Changing an antibody Fv against a Photobacterium gamma-glutamylcyclotransferase family protein

The target, a gamma-glutamylcyclotransferase family protein from Photobacterium: MELVFVYGTLRRGESNHALLQHAKCLGEAVVSSGYVLHDLGPYPGVIVDKHSQAPLHGEVYQVDSETFAALDRLEEYPTGYDRELVVTPYGAAWLYVYLHSVTHAPVISNGDWCRR

The starting Fv, with heavy (HC) and light (LC) chains each numbered sequentially: VH: EVQLQESGPSLVKPSQTLSLTCSVTGDSVTAGYWSWIRKFPGNKLEYMGYIYYNGRADYHPSLKSRISITRDTSKNQYYLQLNSVTTEDTATYYCARGRGSYWGQGTSVTVSS VL: DIVLTQSPATLSVTPGDSVSLSCRASQSIDLFLHWYQQKSHESPRLLIKYTRELFSGIPSRFSGSGSGTDFTLSINSVETEDFGMYFCQQVYEDPYTFGGGTKLEIK

Backbone model:
């Protein structure tokens, strides 16, 4: 079992949430620094920026190996997104970071895909 | 697939500036962040610094007064400049994606008079 | 700076042996440790990220364990291509630092 922090289309009410239908939601969390959320259009991506103080809002799920593999396929790991570990109140959780350029993608300054 | 290749001089005299180029293919230097890492004789590795997607750079505190990392997005390259080198800067220099997920082949630099 | 101490400095083994390499941190780094391999005349390559996650393309004979201050890289049934240097790296806080390395060599 692994923990995953989801910030985009996997969140409750979002288009890909069904991939987590059998996963236990541990709750909402905010990653307080180190990432910048960008609007890629149909989905978001986060970029590492260790100087960012912008919040990143998300939800933490406990996933089995089958679910984790399905998430990796959705995110095209390791070529579309990479995985990084972040500290949450529920423990260390995997975060998908976008691997391609965001030069033309607007910042979601409040860090919340669901309230963009 | 992301590929990185270092280029630059193999010999630099003390007090001069070491300038290296990293050429990136397979992704944009504006995607994520990119680092310079060096390996000293005796197998000691040191992160020198990083350049982020927006062009901002961070440096190891011991190098901050004499290091510069920059980029040219039109050439998809990023650069290391290390001023006032001494023999203690003799090392193999690597460019790398992020914290080290992909590495260049390395370029050996000797600082000698 | 967080100091990583790797032991042993050199480990001599025969192909087919199973081995464990140690990395100890000067303070807790949670799970924020990576492992790299560097063979002779090659660049380092990432083996394991965040203590236990195998990087893409790395054989399953490699595994990682630990947390906090004590970490282990294990190689189940060493193959001839596994000889070389192994480095741990902490990614917990700046500046990121490396251990001094363990040389895995043929007995």
């Amino acid at each position: 079992m692994e923990l995953v922090f989801v910030y985009g289309t996997l969140r409750r009410g979002e288009s890909n949430h069904a991939l987590l239908q059998h996963a236990k939601c541990l709750g909402e969390a905010v990653v307080s620094s180190g990432y910048v959320l960008h609007d890629l259009g149909p989905y978001p991506g986060v970029i590492v920026d260790k100087h960012s103080q912008a919040p990143l809002h998300g939800e933490v799920y406990q996933v089995d190996s089958e679910t984790f593999a399905a998430l990796d396929r959705l995110e095209e790991y390791p070529t579309g997104y990479d995985r990084e570990l972040v500290v949450t109140p529920y423990g260390a959780a995997w975060l998908y970071v976008y691997l391609h350029s965001v030069t033309h993608a607007p910042v979601i300054s409040n860090g919340d895909w669901c309230r963009r | 697939e992301v590929q990185l290749q270092e280029s630059g001089p193999s010999l630099v005299k003390p007090s001069q500036t070491l300038s290296l180029t990293c050429s990136v293919t397979g992704d944009s230097v504006t995607a994520g962040y990119w680092s310079w890492i060096r390996k000293f004789p005796g197998n000691k590795l040191e992160y020198m610094g990083y350049i982020y997607y927006n062009g901002r750079a961070d440096y190891h505190p011991s190098l901050k007064s004499r290091i510069s990392i920059t980029r040219d997005t039109s050439k998809n390259q990023y650069y290391l400049q290390l001023n006032s080198v001494t023999t203690e800067d003799t090392a193999t220099y690597y460019c790398a994606r992020g914290r080290g997920s992909y590495w260049g082949q390395g370029t050996s630099v000797t600082v000698s008079s | 700076d967080i100091v990583l101490t790797q032991s042993p400095a050199t480990l001599s083994v025969t192909p087919g042996d199973s081995v464990s390499l140690s990395c100890r941190a000067s303070q807790s780094i949670d799970l924020f440790l990576h492992w790299y391999q560097q063979k002779s005349h090659e660049s380092p390559r990432l083996l394991i990220k965040y203590t236990r996650e195998l990087f893409s393309g790395i054989p399953s004979r490699f595994s990682g364990s630990g947390s906090g201050t004590d970490f282990t890289l294990s190689i189940n049934s060493v193959e001839t291509e596994d000889f070389g240097m192994y480095f741990c790296q902490q990614v917990y806080e700046d500046p990121y630092t490396f251990g001094g390395g363990t040389k895995l060599e043929i007995k």

The structures and binding effects here, however plausible, are computed predictions rather than measurements.

Q: Does HC R56->S / LC R52->S / LC D94->G weaken the starting design's binding?

A: Yes, predicted binding is far weaker. HC R56 hydrogen-bonds to target H51, while LC R52 and D94 form salt bridges with target E2 and K50. Serine and glycine lack their reach and charge, which may be why no reliable pose emerges. The start remains the working design.

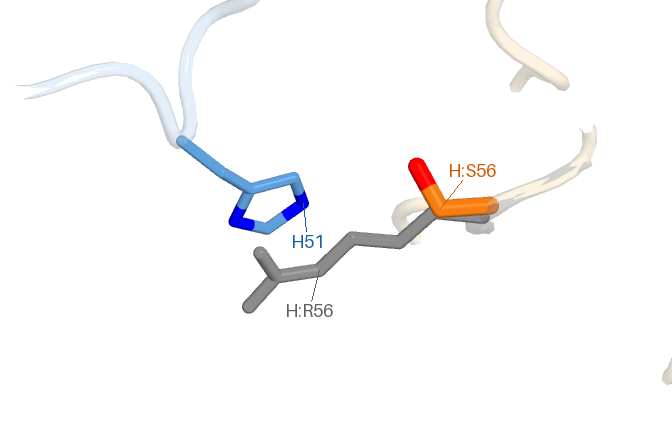
HC R56->S beside target H51, with the old side chain gray, the new one orange and the target blue. Only one of the repeated predictions is pictured each time, with dashes for its possible hydrogen bonds; only those that persist from model to model count as bonds in the text.

Q: Suppose we introduce HC Y53->F / LC Y50->I. What happens to binding?

A: Predicted binding drops sharply, and the Fv's placement becomes uncertain. HC Y53 in CDR-H2 rests against target I47, D49 and V102, and LC Y50 in CDR-L2 against target E84, L85 and W94. Losing the former's hydroxyl, the latter's ring or both could be responsible.

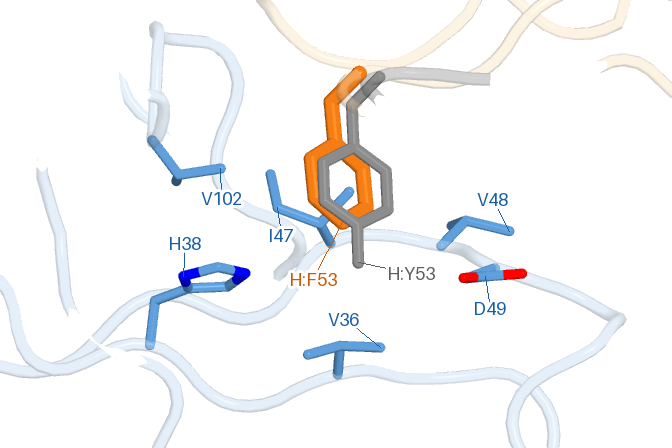
HC Y53->F near target I47, D49 and V102.

Q: How does HC Y53->R affect binding strength?

A: Computed strength falls steeply, with no dependable pose. A flexible, charged arginine probably replaces the ring poorly against hydrophobic target I47 and V102, even with acidic D49 nearby.

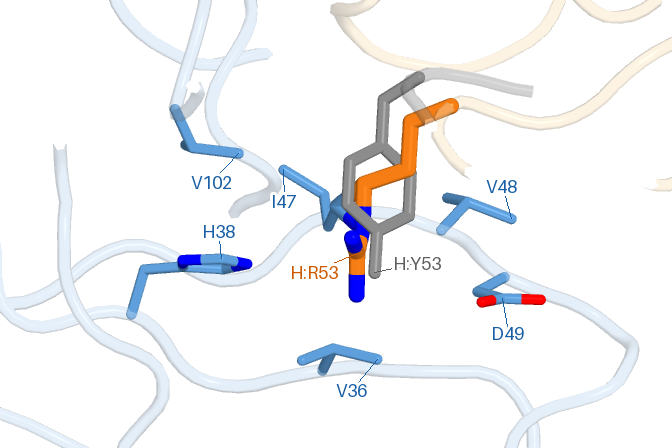
HC Y53->R near target I47, D49 and V102.

Q: Does LC S56->I make this a weaker binder?

A: No, predicted binding is about the same. In CDR-L2, isoleucine packs against target P78, which serine only grazes, but HC D27 loses its hydrogen bond to target H100. The effects may cancel, and the change is not kept.

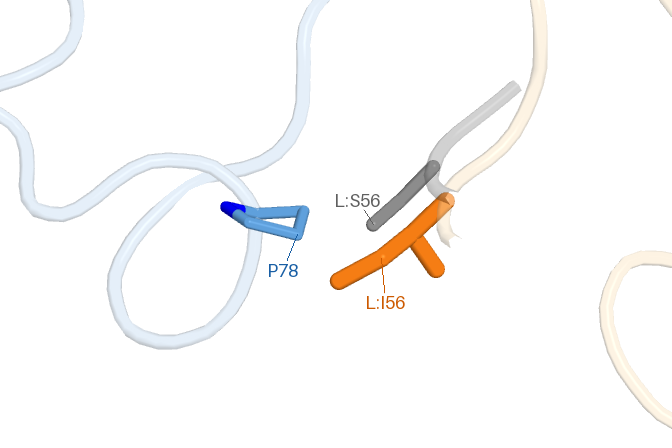
LC S56->I beside target P78.

Q: Suppose we introduce LC T51->V. What happens to binding?

A: Modelled binding stays roughly put. Neither of these similarly sized residues makes lasting contact with the target from this CDR-L2 position. Threonine stays.

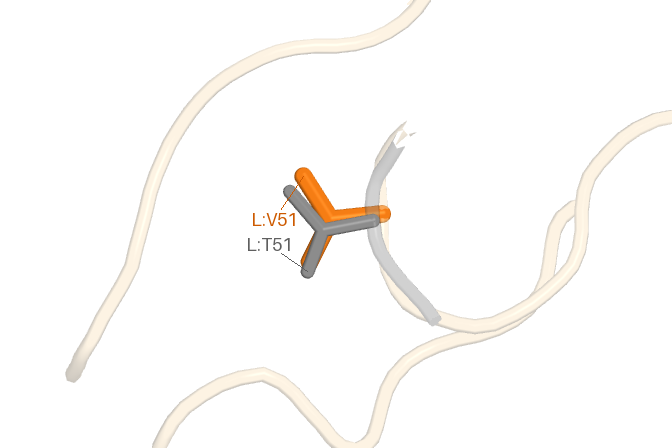
LC T51->V, with no target residue close enough to show.

Q: How does HC D27->L / HC A31->G affect binding strength?

A: Predicted strength increases. In CDR-H1, HC L27 trades aspartate's hydrogen bond to target H100 for packing against L99 and H100, while HC G31 only brushes the loop where alanine leaned on target H100. Elsewhere, HC Y53 gains a hydrogen bond to target D49, and LC E53 packs against target R83. Neither change can take sole credit, and both enter the working design.

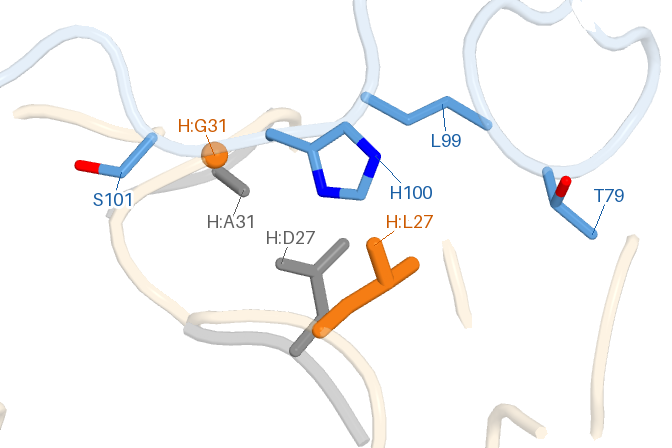
HC D27->L / HC A31->G near target L99, H100 and S101.

Q: Does HC Y33->W make this a weaker binder?

A: No, it is predicted to be a stronger one. This CDR-H1 position keeps its contact with target V48 and now reaches K50, whose backbone gains a hydrogen bond from HC Y52. The broader ring plausibly gives the lysine's long carbon chain more surface to lie on. The working design takes the tryptophan.

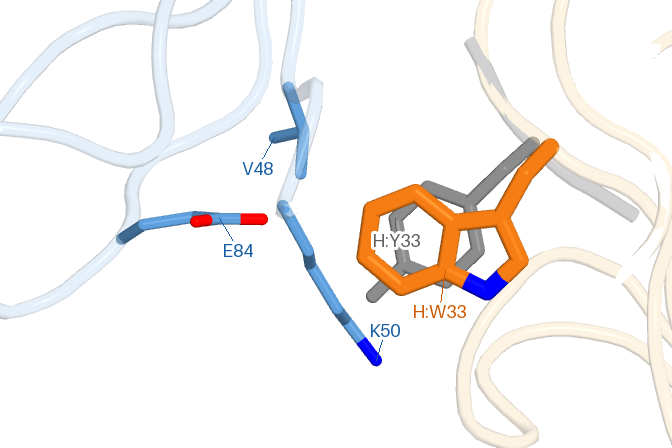
HC Y33->W among target V48, K50 and E84.

Q: Suppose we introduce LC Y50->I alone. What happens to binding?

A: Predicted binding decreases greatly. Isoleucine still meets target L85 and W94 but misses E84, and HC Y52 slips off target H51. New contacts, from HC Y50 to target K50 and from LC F55 to target Y77 and P78, do not compensate. Tyrosine's long, flat side chain seems to cover these strands better, and it stays.

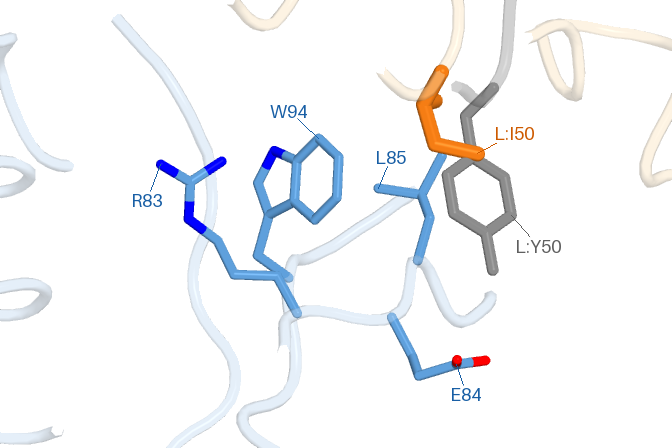
LC Y50->I against target E84, L85 and W94.

Q: How does LC Y50->M / LC E53->I / LC Y96->D affect binding strength?

A: Computed strength plunges, leaving no trustworthy pose. The changes remove the LC Y50 ring, the LC E53 salt bridge to target R83, and the CDR-L3 tyrosine that hydrogen-bonds to target K50. Any of these losses could matter.

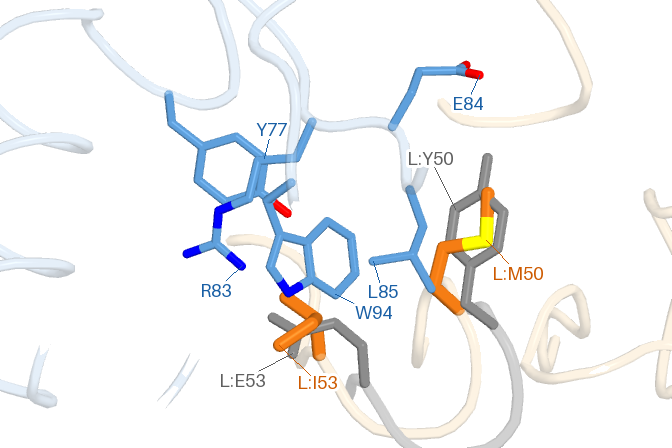
LC Y50->M / LC E53->I near target R83, E84, L85 and W94.

Q: Does HC Y50->V / HC Y52->I make this a weaker binder?

A: Yes, far weaker by prediction, and the pose is unresolved. In CDR-H2, HC Y50 only skims target K50, but HC Y52 lies along target D49, K50 and H51 and bonds to the K50 backbone. Smaller aliphatic side chains cannot form that bond and probably cradle the loop less well.

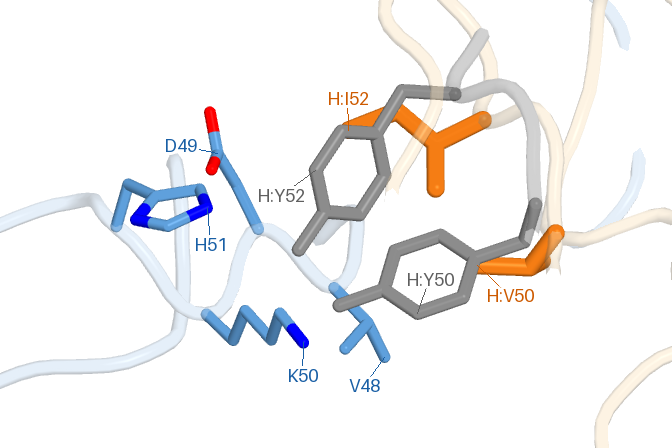
HC Y50->V / HC Y52->I near target D49, K50 and H51.

Q: Suppose we introduce HC R56->K / LC F32->L. What happens to binding?

A: Modelled binding falls sharply. Lysine preserves arginine's packing against target H51. In CDR-L1, however, phenylalanine covers target L85 and V87, whereas leucine hardly reaches L85. Lost hydrophobic contact is the likelier cause, though the pair does not isolate it.

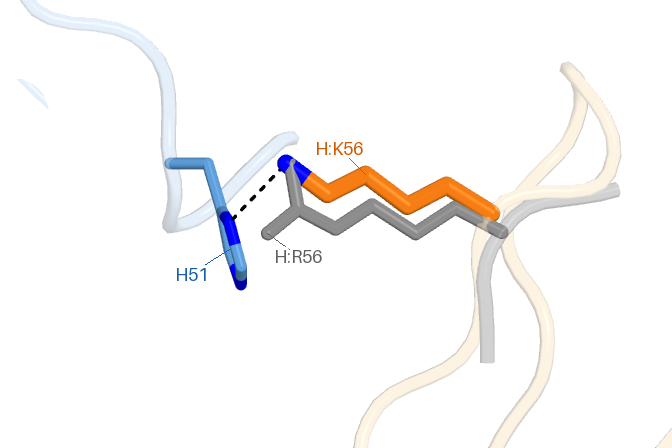
HC R56->K beside target H51.

Q: How does HC G31->I affect binding strength?

A: Predicted strength decreases greatly. Isoleucine presses on target L99, H100 and S101, which glycine merely brushes, but HC L27 loses target L99 and HC T30 loses its hydrogen bond to target S101. Bulk here appears to disturb the neighbors.

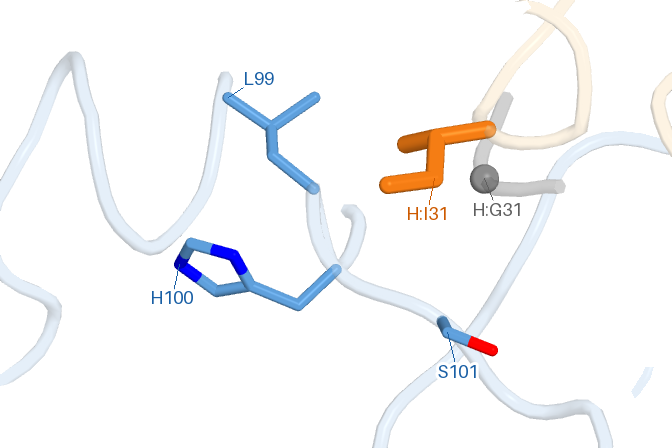
HC G31->I against target L99, H100 and S101.

Q: Does HC L27->V / HC T30->H / HC R99->N make this a weaker binder?

A: Yes, predicted binding is weaker. Valine largely gives up target L99, while histidine packs against target S101 and T103 and shifts threonine's hydrogen bond from S101 to T103. Asparagine forfeits the CDR-H3 salt bridge to target E84, and HC Y53 loses its bond to target D49. These losses apparently outweigh new packing by HC R97 and LC F55.

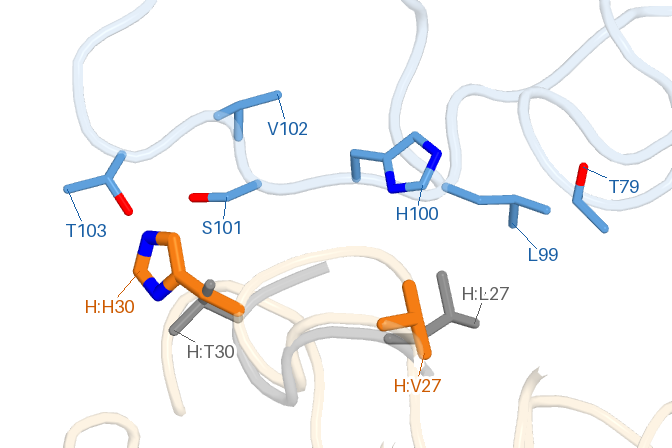
HC L27->V / HC T30->H near target L99, H100, S101 and T103.

Q: Suppose we introduce HC T30->V. What happens to binding?

A: Computed binding drops steeply. Valine matches threonine's shape and still touches target S101, but has no hydroxyl to bond with it. HC L27 and Y52 also lose packing against target L99 and H51, although HC R97 picks up L99. A hydrogen bond here may help position CDR-H1.

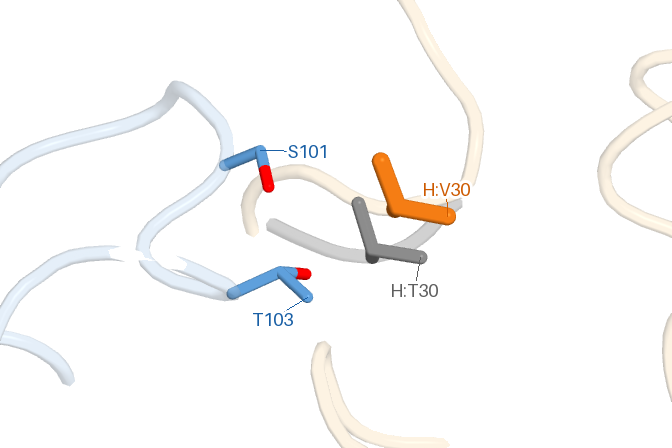
HC T30->V beside target S101 and T103.

Q: How does HC Y53->S / LC L31->P / LC Y50->R affect binding strength?

A: Predicted strength is far lower, with no convincing pose. The tyrosine rings covering target I47, V102, L85 and W94 disappear. Proline also replaces a leucine resting on target L85 and might distort CDR-L1.

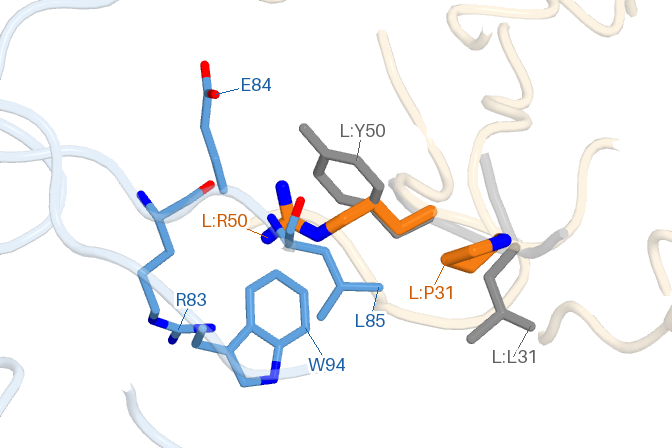
LC L31->P / LC Y50->R, overlaid on the earlier design's pose, near target E84, L85 and W94.

Q: Does HC G32->W / HC N54->K / LC L31->F make this a weaker binder?

A: Yes, modelled binding is much weaker. Where glycine makes little contact, tryptophan meets target V48, E84, V97 and L99. HC position 54 stays peripheral, and LC F31 holds target L85 as leucine did. HC R97 replaces HC L27 against target L99, and LC Y50 gains a hydrogen bond to target E84. These contacts do not explain the decline.

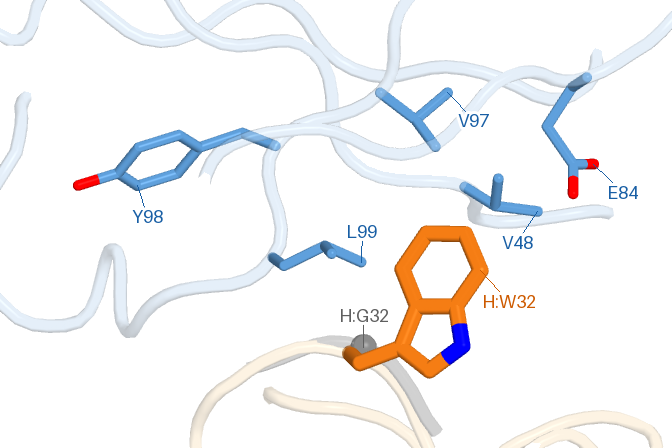
HC G32->W among target V48, E84, V97 and L99.

Q: Suppose we introduce HC L27->D / LC F55->Y / LC S56->I. What happens to binding?

A: Predicted binding increases. The restored aspartate packs against and hydrogen-bonds to target H100, while HC R97 takes over packing against target L99. Previously without stable contacts, LC positions 55 and 56 now both meet target P78, and the isoleucine also reaches Y77. LC S56->I alone was roughly neutral earlier, so the gain may depend on its partners or the newer background. All three changes are kept.

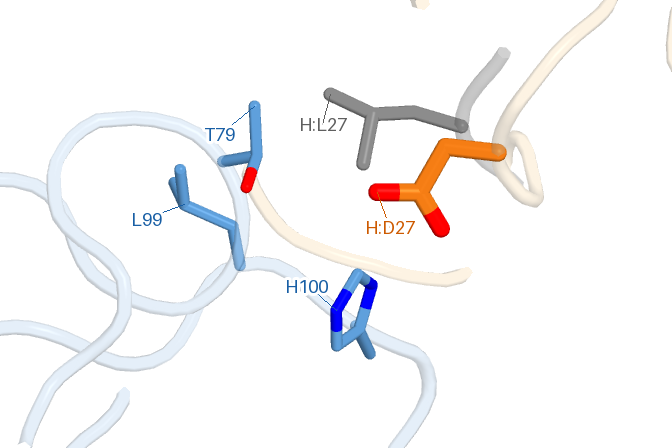
HC L27->D near target T79, L99 and H100.

This last design is the best overall, with a confidently modelled interface and far stronger predicted binding than the start. Its net changes are HC A31->G / HC Y33->W / LC F55->Y / LC S56->I.

Its sequence: VH: EVQLQESGPSLVKPSQTLSLTCSVTGDSVTGGWWSWIRKFPGNKLEYMGYIYYNGRADYHPSLKSRISITRDTSKNQYYLQLNSVTTEDTATYYCARGRGSYWGQGTSVTVSS VL: DIVLTQSPATLSVTPGDSVSLSCRASQSIDLFLHWYQQKSHESPRLLIKYTRELYIGIPSRFSGSGSGTDFTLSINSVETEDFGMYFCQQVYEDPYTFGGGTKLEIK

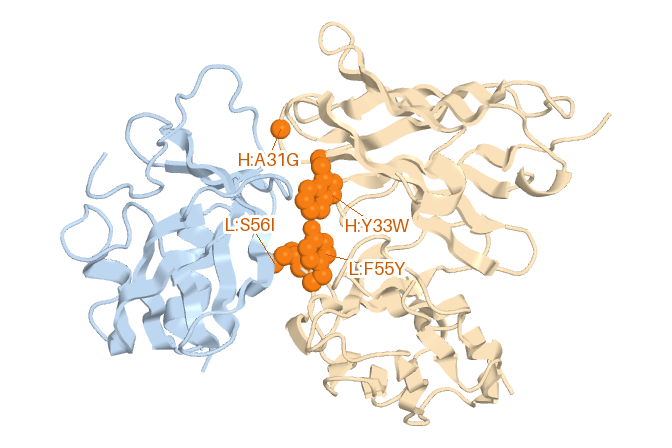
The final complex, with the target pale blue, the binder pale orange and side chains that differ from the start as orange spheres.

For this target, the predictions favor aromatic packing supported by polar partners. Target I47 through H51 suits tryptophan at HC 33 and tyrosines at HC 52 and 53, while the patch around target L85 and W94 suits LC Y50 and probably LC F32. The best design also retains the salt bridges from HC R99 to target E84, and from LC K49, R52, E53 and D94 to target D82, E2, R83 and K50 respectively, though none is tested alone.

Beside target L99 through S101, the predictions favor a small residue at HC 31 and a hydrogen-bonding threonine at HC 30, with either aspartate or leucine workable at HC 27. Tyrosine and isoleucine at LC 55 and 56 may usefully extend the interface over target Y77 and P78. The predictions argue against swapping the central rings for aliphatic or charged side chains, stripping several charged contacts together, or crowding HC 31.